Engineer: Which surface does this 63-residue minibinder cover? Its target is a Pseudomonadota protein of the polyketide cyclase / dehydrase and lipid transport family.

Target: MPSVHYNALIDSGANQVWKLLKQFGGISQWHPAISESLIEDSKPGGLVGCIRRLTLENGAILRERLLAMDDSQLSFSYRFEEAPMPVEDYVMTVKLVPICGLDQTLIQWSARFDNRELDPEGKQLDIIRELIIGGHDSLRDYICH

Starting binder: DDDDFDDDEDFDSPEDYLAYMYRRLRRLAARELRRGGNREIARRYYRMGFALMFILMGILQNQ

Modelled complex:
């Protein structure tokens, strides 16, 4: 089962980063590839089992179900319910690690998935990795101005 | 640091060209921010890069 593990710093405190990321239905505030985001069926955005419906800039729809939201560990997880990507059983886990004594946070991005079709050269894996890295960089730019 | 315009590159496939352009757009975004530039311009570079990655993914799906 392919996986991506990307750990990167952001020059902002964990509470500020978490306040933004815990808004599960609010990802379009900061992610430039997402033109619209909302929580389906009028459910609260922090409720485990809710689905965020994302409209990508190219018009494609991505639906993601919240699997876990843990304020004490600064961690949440979600899975793809419907995606314009050739992956199956995709799960992302995001965890924030405060850097003691600094106004910095380590963000741990962990994705696990199967490819719908064989990926012998790792090209689909590389695309997923680059999308995650781009998401982190966009978040950093949004928060740090 | 503007030497990314090397015309000697020869791409064997549209996939290689798109991956190159994606990396270049990310470098342009980083350069814009590092120089204290316009955040909206950097955000546009990110948006274009994501669009290229989705195009690349579509090409690979059709193989």
């Amino acid at each position: 089962m392919p996986s991506v593990h990307y750990n990167a710093l952001i020059d902002s405190g964990a509470n500020q980063v978490w306040k933004l990321l815990k808004q599960f239905g609010g990802i379009s505030q900061w992610h430039p590839a997402i033109s619209e985001s909302l929580i389906e069926d009028s459910k609260p955005g922090g409720l485990v089992g809710c689905i965020r419906r994302l409209t990508l800039e190219n018009g494609a729809i991505l639906r993601e179900r919240l699997l876990a939201m843990d304020d004490s560990q600064l961690s949440f997880s979600y899975r793809f319910e419907e995606a314009p990507m050739p992956v199956e059983d995709y799960v992302m886990t995001v965890k924030l690690v405060p850097i003691c004594g600094l106004d910095q946070t380590l963000i741990q991005w962990s994705a696990r998935f199967d490819n719908r079709e064989l990926d012998p050269e790792g090209k689909q894996l590389d695309i997923i990795r680059e999308l995650i890295i781009g998401g982190h960089d966009s978040l950093r730019d949004y928060i740090c101005h | 640091d503007d030497d990314d315009f090397d015309d000697d590159e020869d791409f064997d496939s549209p996939e290689d060209y798109l991956a190159y352009m994606y990396r270049r757009l990310r470098r342009l975004a980083a350069r814009e921010l590092r120089r204290g530039g316009n955040r909206e311009i950097a955000r546009r570079y990110y948006r274009m890069g994501f669009a290229l990655m989705f195009i690349l993914m579509g090409i690979l799906q059709n193989q």

Analyst: It covers a helical stretch from Lys123 to Tyr142, along with loops around Pro32, Glu57 and Pro86. The binder's first helix faces the target's acidic Glu130, Asp137 and Asp141, while its second lies across the nonpolar Pro32, Ile127 and Leu131. All structures and binding outcomes here are computed, with no experimental support.

Engineer: In the first round, how would binding shift if the binder took on p.Met53Trp?

Analyst: It is predicted to weaken greatly. Met53, in the second helix, rests against the target's Leu131, whereas the tryptophan variant has no reliable bound arrangement. The indole may be too bulky, though there are no new contacts to confirm that. The starting design remains the running best.

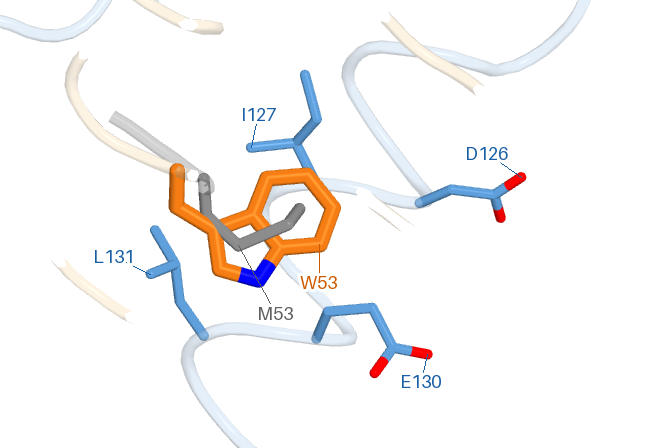
Replacement p.Met53Trp, with the old side chain gray, the new one orange, and target residues Asp126, Ile127, Glu130 and Leu131 blue. Only one of the repeated predictions is pictured each time, with dashes for its possible hydrogen bonds; the text counts only contacts that most of the models share.

Engineer: Does the p.Arg39Lys variant gain or lose affinity?

Analyst: Neither; predicted affinity is conserved. In the second helix, Arg39 leans on the target's His145, while lysine hydrogen-bonds to its backbone, and binder Leu33 also reaches that histidine. The exchange seems even, and arginine stays.

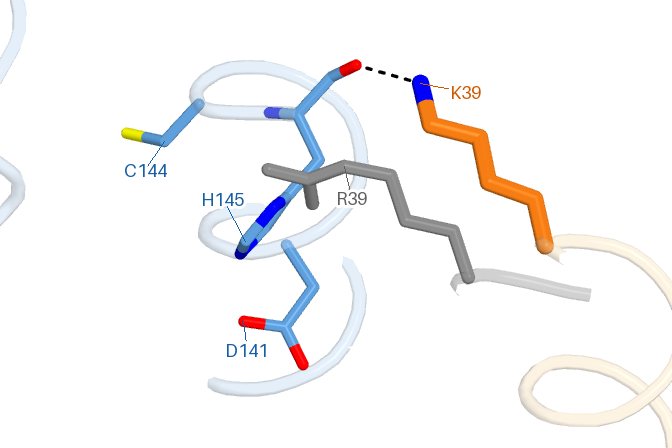
Replacement p.Arg39Lys beside target Asp141, Cys144 and His145.

Engineer: Which binds more tightly, the p.Ala30Thr variant or the running best?

Analyst: The variant, as modelled. Ala30, in the first helix, has no stable contact. Threonine hydrogen-bonds to the target's Arg140 and Asp141 and nestles against the latter, while binder Leu33 gains contact with target His145. The hydroxyl probably suits this charged patch. Thr30 joins the running best.

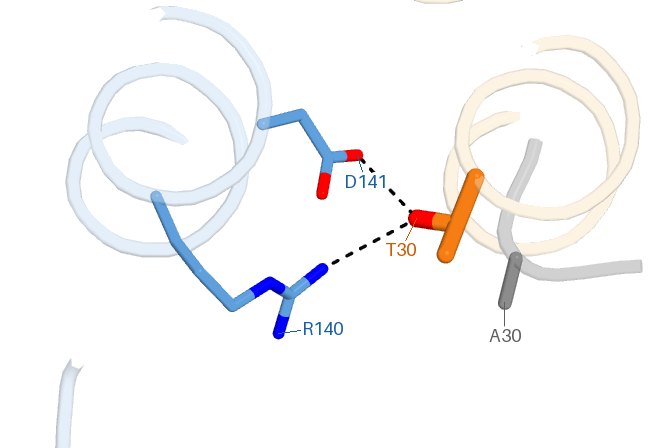
Replacement p.Ala30Thr with target Arg140 and Asp141.

Engineer: Would you expect p.Arg23Ser to help the binder engage?

Analyst: No, it is expected to hinder engagement. In the running best, first-helix Arg23 lies against the target's Glu130 and forms a salt bridge with it. Serine holds no contact, presumably lacking both the reach and the charge.

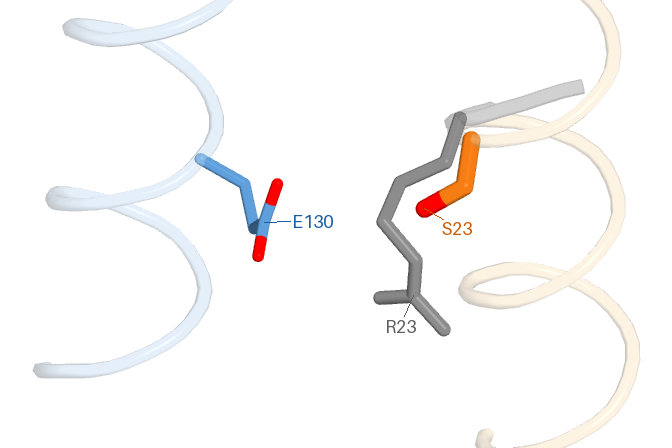
Replacement p.Arg23Ser with target Glu130.

Engineer: After p.Arg26Lys, does the binder attach better than before?

Analyst: No, it is predicted to attach less well. Either side chain bridges from the first helix to the target's Glu130 and Asp137. With lysine, however, binder Arg23 no longer rests against Glu130, and Thr30 loses its hydrogen bond to target Arg140. Arginine's broad guanidinium group may position its neighbours in a way that charge alone cannot.

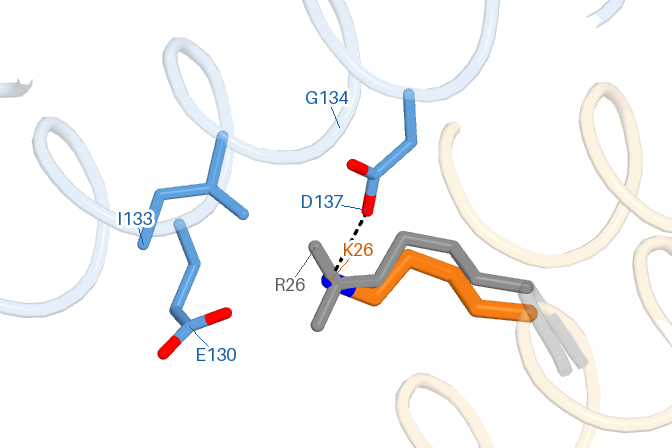
Replacement p.Arg26Lys among target Glu130, Ile133, Gly134 and Asp137.

Engineer: How would binding shift with p.Asp10Glu?

Analyst: No real shift is predicted. This binder loop position has no lasting contact with either acid in place, so the extra methylene probably matters little. Asp10 stays.

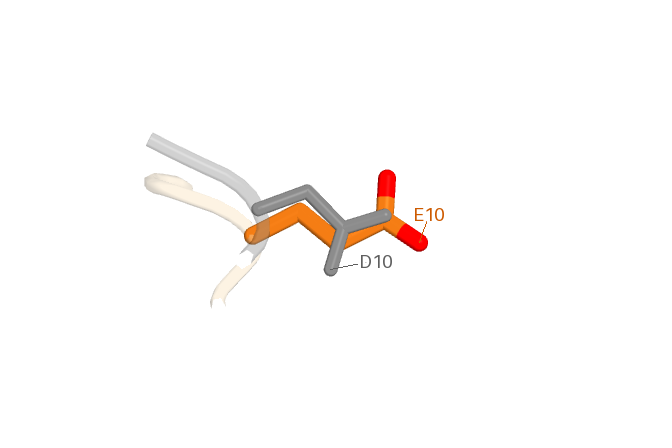
Replacement p.Asp10Glu, with no target residue near enough to draw.

Engineer: Explain whether p.Arg26Phe gains or loses affinity.

Analyst: It loses predicted affinity. Both salt bridges, to target Glu130 and Asp137, disappear, and the ring finds no stable partner. Binder Tyr22 also loses its hydrogen bonds to the target backbone, and Thr30 its bond to target Arg140. A nonpolar ring seems a poor match for this acidic surface.

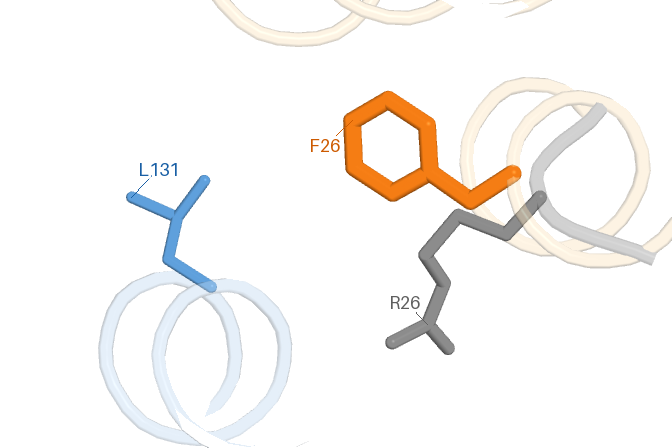
Replacement p.Arg26Phe near target Leu131, with the old binder overlaid on the new pose.

Engineer: Compare p.Leu56Met with the running best: which binds more tightly?

Analyst: Neither; they look equivalent in the predictions. From the second helix, leucine and methionine both touch the target's Ile127, plausibly because they are similar in size and hydrophobicity. The replacement is not kept.

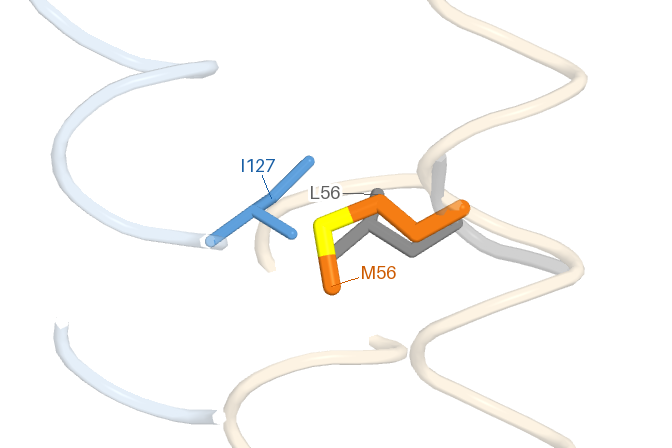
Replacement p.Leu56Met beside target Ile127.

Engineer: Would you expect p.Leu56Lys to help?

Analyst: Yes, it is predicted to help greatly. Lysine lies against target Ile127 just as leucine does, so the contacts do not explain the gain. Its methylenes may preserve the nonpolar contact while its positive tip complements nearby target acids. Lys56 is carried forward with Thr30.

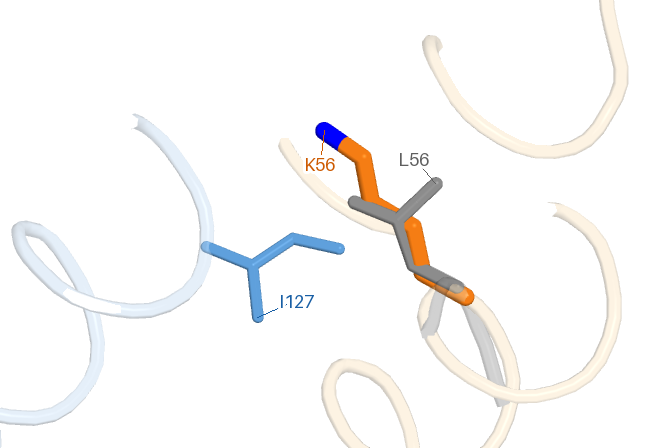
Replacement p.Leu56Lys beside target Ile127.

Engineer: With p.Ser13Thr and p.Phe50Tyr together, does the binder attach better?

Analyst: No, modelled attachment is far poorer. Binder loop position 13 has no stable contact either way. Phe50, in the second helix, sits among the target's His31, Pro32, Ala33, Leu131 and Gly134. Tyrosine hydrogen-bonds to the backbone of Gly134 and Gly135 but gives up Pro32, and binder Met53 loses Leu131. The contacts point toward position 50, though this round cannot separate the replacements.

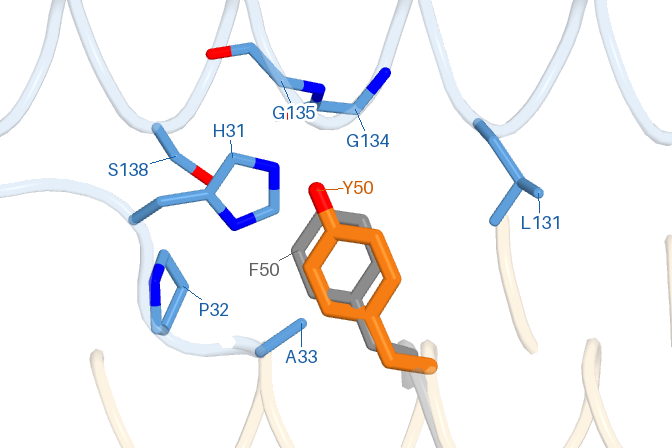
Replacement p.Phe50Tyr amid target His31, Pro32, Ala33, Leu131, Gly134 and Gly135.

Engineer: How would binding shift with p.Arg47Lys?

Analyst: It is predicted to stay about level. Both side chains reach from the second helix to the target's Pro32 and Glu57. Lysine adds a salt bridge to Glu57, and binder Arg43 gains a hydrogen bond to the backbone of target Ser28. Competition from water may leave these bonds worth little. Arg47 remains in the running best.

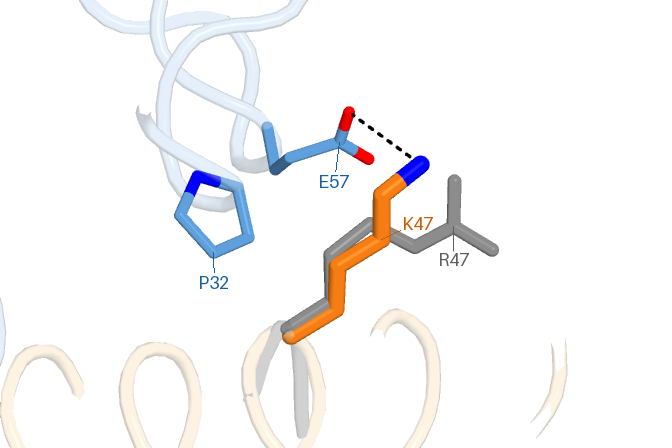
Replacement p.Arg47Lys with target Pro32 and Glu57.

Engineer: Does p.Phe50Tyr alone gain or lose affinity?

Analyst: It loses a great deal of predicted affinity, so it needs no help from p.Ser13Thr to do harm. Tyrosine again bonds to the backbone of target Gly134 and Gly135 while leaving Pro32, and binder Met53 parts from Leu131. Accommodating the hydroxyl appears to spoil a close nonpolar fit.

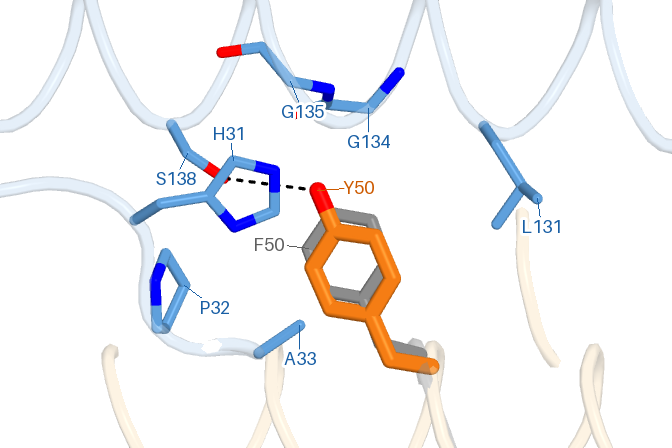
Replacement p.Phe50Tyr with target Pro32, Leu131, Gly134, Gly135 and their neighbours.

Engineer: Which binds more tightly, p.Leu60Val or the running best?

Analyst: The running best, by prediction. Leu60, late in the second helix, touches the target's Lys123 and Ile127, which the shorter valine apparently cannot reach. Binder Gln61 also loses target Pro86, and new contacts from binder Ile59 to target Pro84 and Met85 do not seem to compensate.

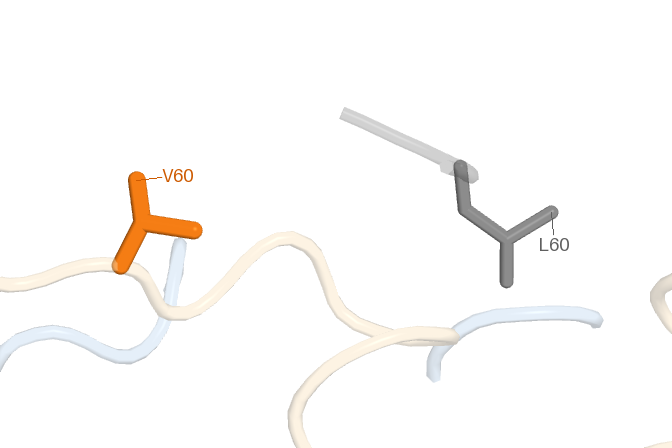
Replacement p.Leu60Val, with the old binder overlaid on the new pose and no target residue near enough to draw.

Engineer: Would you expect p.Arg47Lys with p.Gly58Glu to help?

Analyst: Yes, the pair is expected to help. Lys47 keeps arginine's contacts with target Pro32 and Glu57 and adds the salt bridge. Position 58, also in the second helix, has no lasting contact before or after. Since p.Arg47Lys alone is neutral on the same design, Glu58 probably contributes, by itself or with Lys47. The contacts do not show how, but glutamate generally supports a helix better than glycine. Both enter the running best.

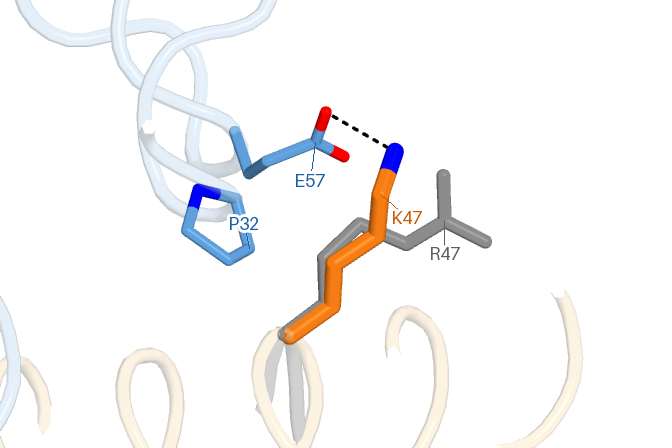
Replacement p.Arg47Lys beside target Pro32 and Glu57.

Engineer: After p.Arg39Pro and p.Gln61Ala, does the binder attach better?

Analyst: No, predicted attachment is about as before. Binder position 39 lets go of target His145, and both position 61 and Met57 lose target Pro86, while binder Phe54 picks up target Asn58. Contacts at the ends of the second helix may be dispensable, or offset by that gain. Neither replacement is kept.

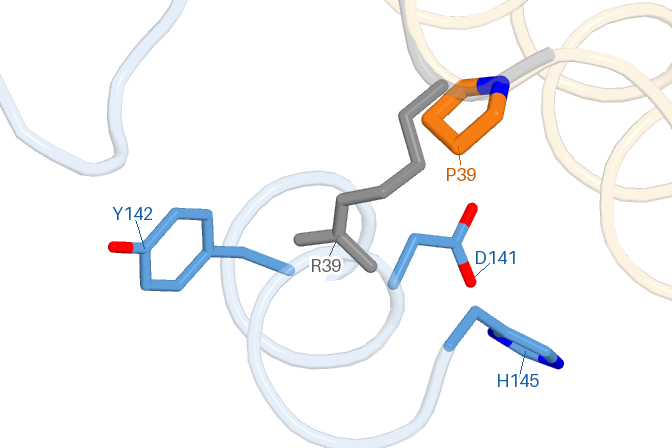
Replacement p.Arg39Pro near target Asp141, Tyr142 and His145.

Engineer: How would binding shift if the current running best took on p.Phe50Tyr?

Analyst: It is predicted to weaken. Here tyrosine retains target Pro32 and bonds to the backbone of Gly135, but leaves Gly134. Elsewhere the binder's Arg26, Tyr46 and Phe54 gain contacts, while Phe54 loses target Ala33 and Met57 loses target Pro86. The penalty is smaller, yet the hydroxyl still seems to disturb the fit.

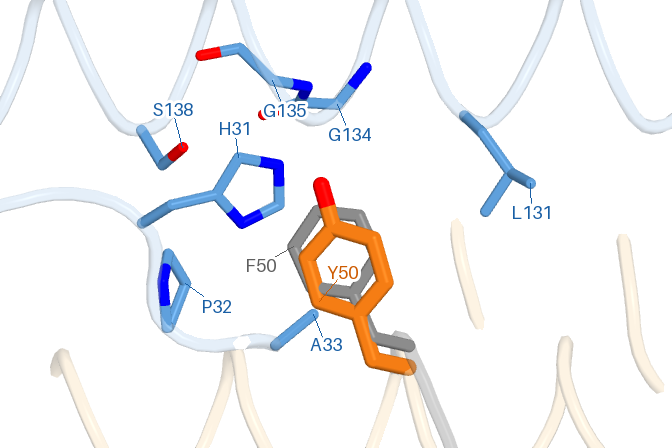
Replacement p.Phe50Tyr among target His31, Pro32, Ala33, Leu131, Gly135 and Ser138.

Engineer: Does p.Arg26Tyr gain or lose affinity?

Analyst: Predicted affinity falls sharply. Tyrosine touches target Gly134 but forfeits the salt bridges to Glu130 and Asp137. Binder Tyr22 loses its bonds to the target backbone, and Thr30 no longer nestles against target Asp141. As with lysine and phenylalanine, removing arginine seems to unsettle its neighbours.

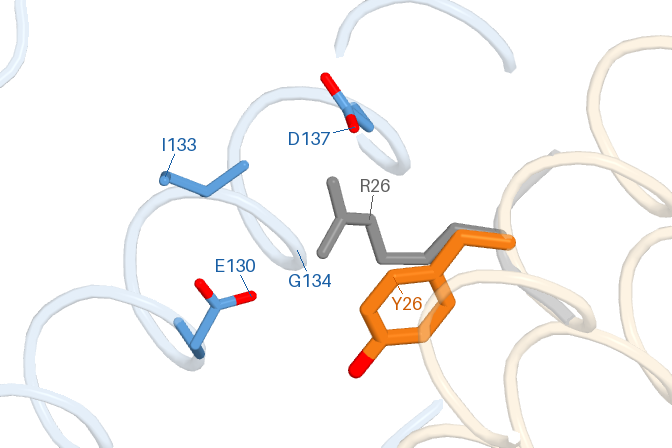
Replacement p.Arg26Tyr among target Glu130, Ile133, Gly134 and Asp137.

Engineer: Compare p.Tyr22Val with the running best: which binds more tightly?

Analyst: The running best does, as modelled. First-helix Tyr22 lies on target Glu130 and hydrogen-bonds to the backbone there and at Gly134. Valine, short and without a hydroxyl, does neither. Binder Arg23 and Arg26 lose their bridges to Glu130, and Thr30 its bond to target Arg140, although Lys56 gains a bridge to Glu130. Tyr22 probably helps organize this polar network.

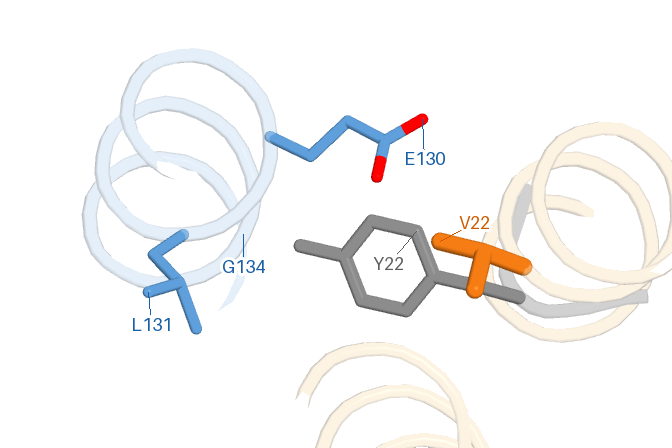
Replacement p.Tyr22Val with target Glu130, Leu131 and Gly134.

Engineer: Which design is best overall?

Analyst: The one carrying p.Ala30Thr, p.Arg47Lys, p.Leu56Lys and p.Gly58Glu. It is predicted to bind far better than the start, with a confidently modelled interface.

Its sequence: DDDDFDDDEDFDSPEDYLAYMYRRLRRLATRELRRGGNREIARRYYKMGFALMFIKMEILQNQ

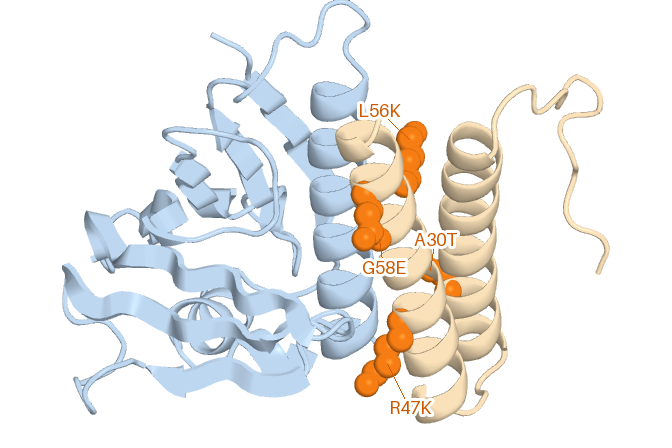
The whole final complex, with the target pale blue, the binder pale orange and side chains that differ from the start as orange spheres.

Engineer: What does this target want from a binder?

Analyst: The predictions favor a polar network on the binder's first helix: tyrosine at 22 for the target backbone, arginines at 23 and 26 for the acidic patch of Glu130 and Asp137, and threonine at 30 for target Arg140 and Asp141.

On the second helix they favor well-fitted nonpolar side chains, namely Phe50, Met53 and Leu60. They also favor lysine at 56, and glutamate at 58 alongside lysine at 47, for reasons the contacts leave open. Binder positions 10, 39 and 61 tolerate the replacements tried.

They disfavor shortening the side chains at 22, 23 or 60, lysine or an aromatic ring at 26, tryptophan at 53, and tyrosine at 50, where added hydrogen bonding does not appear to repay a disturbed fit.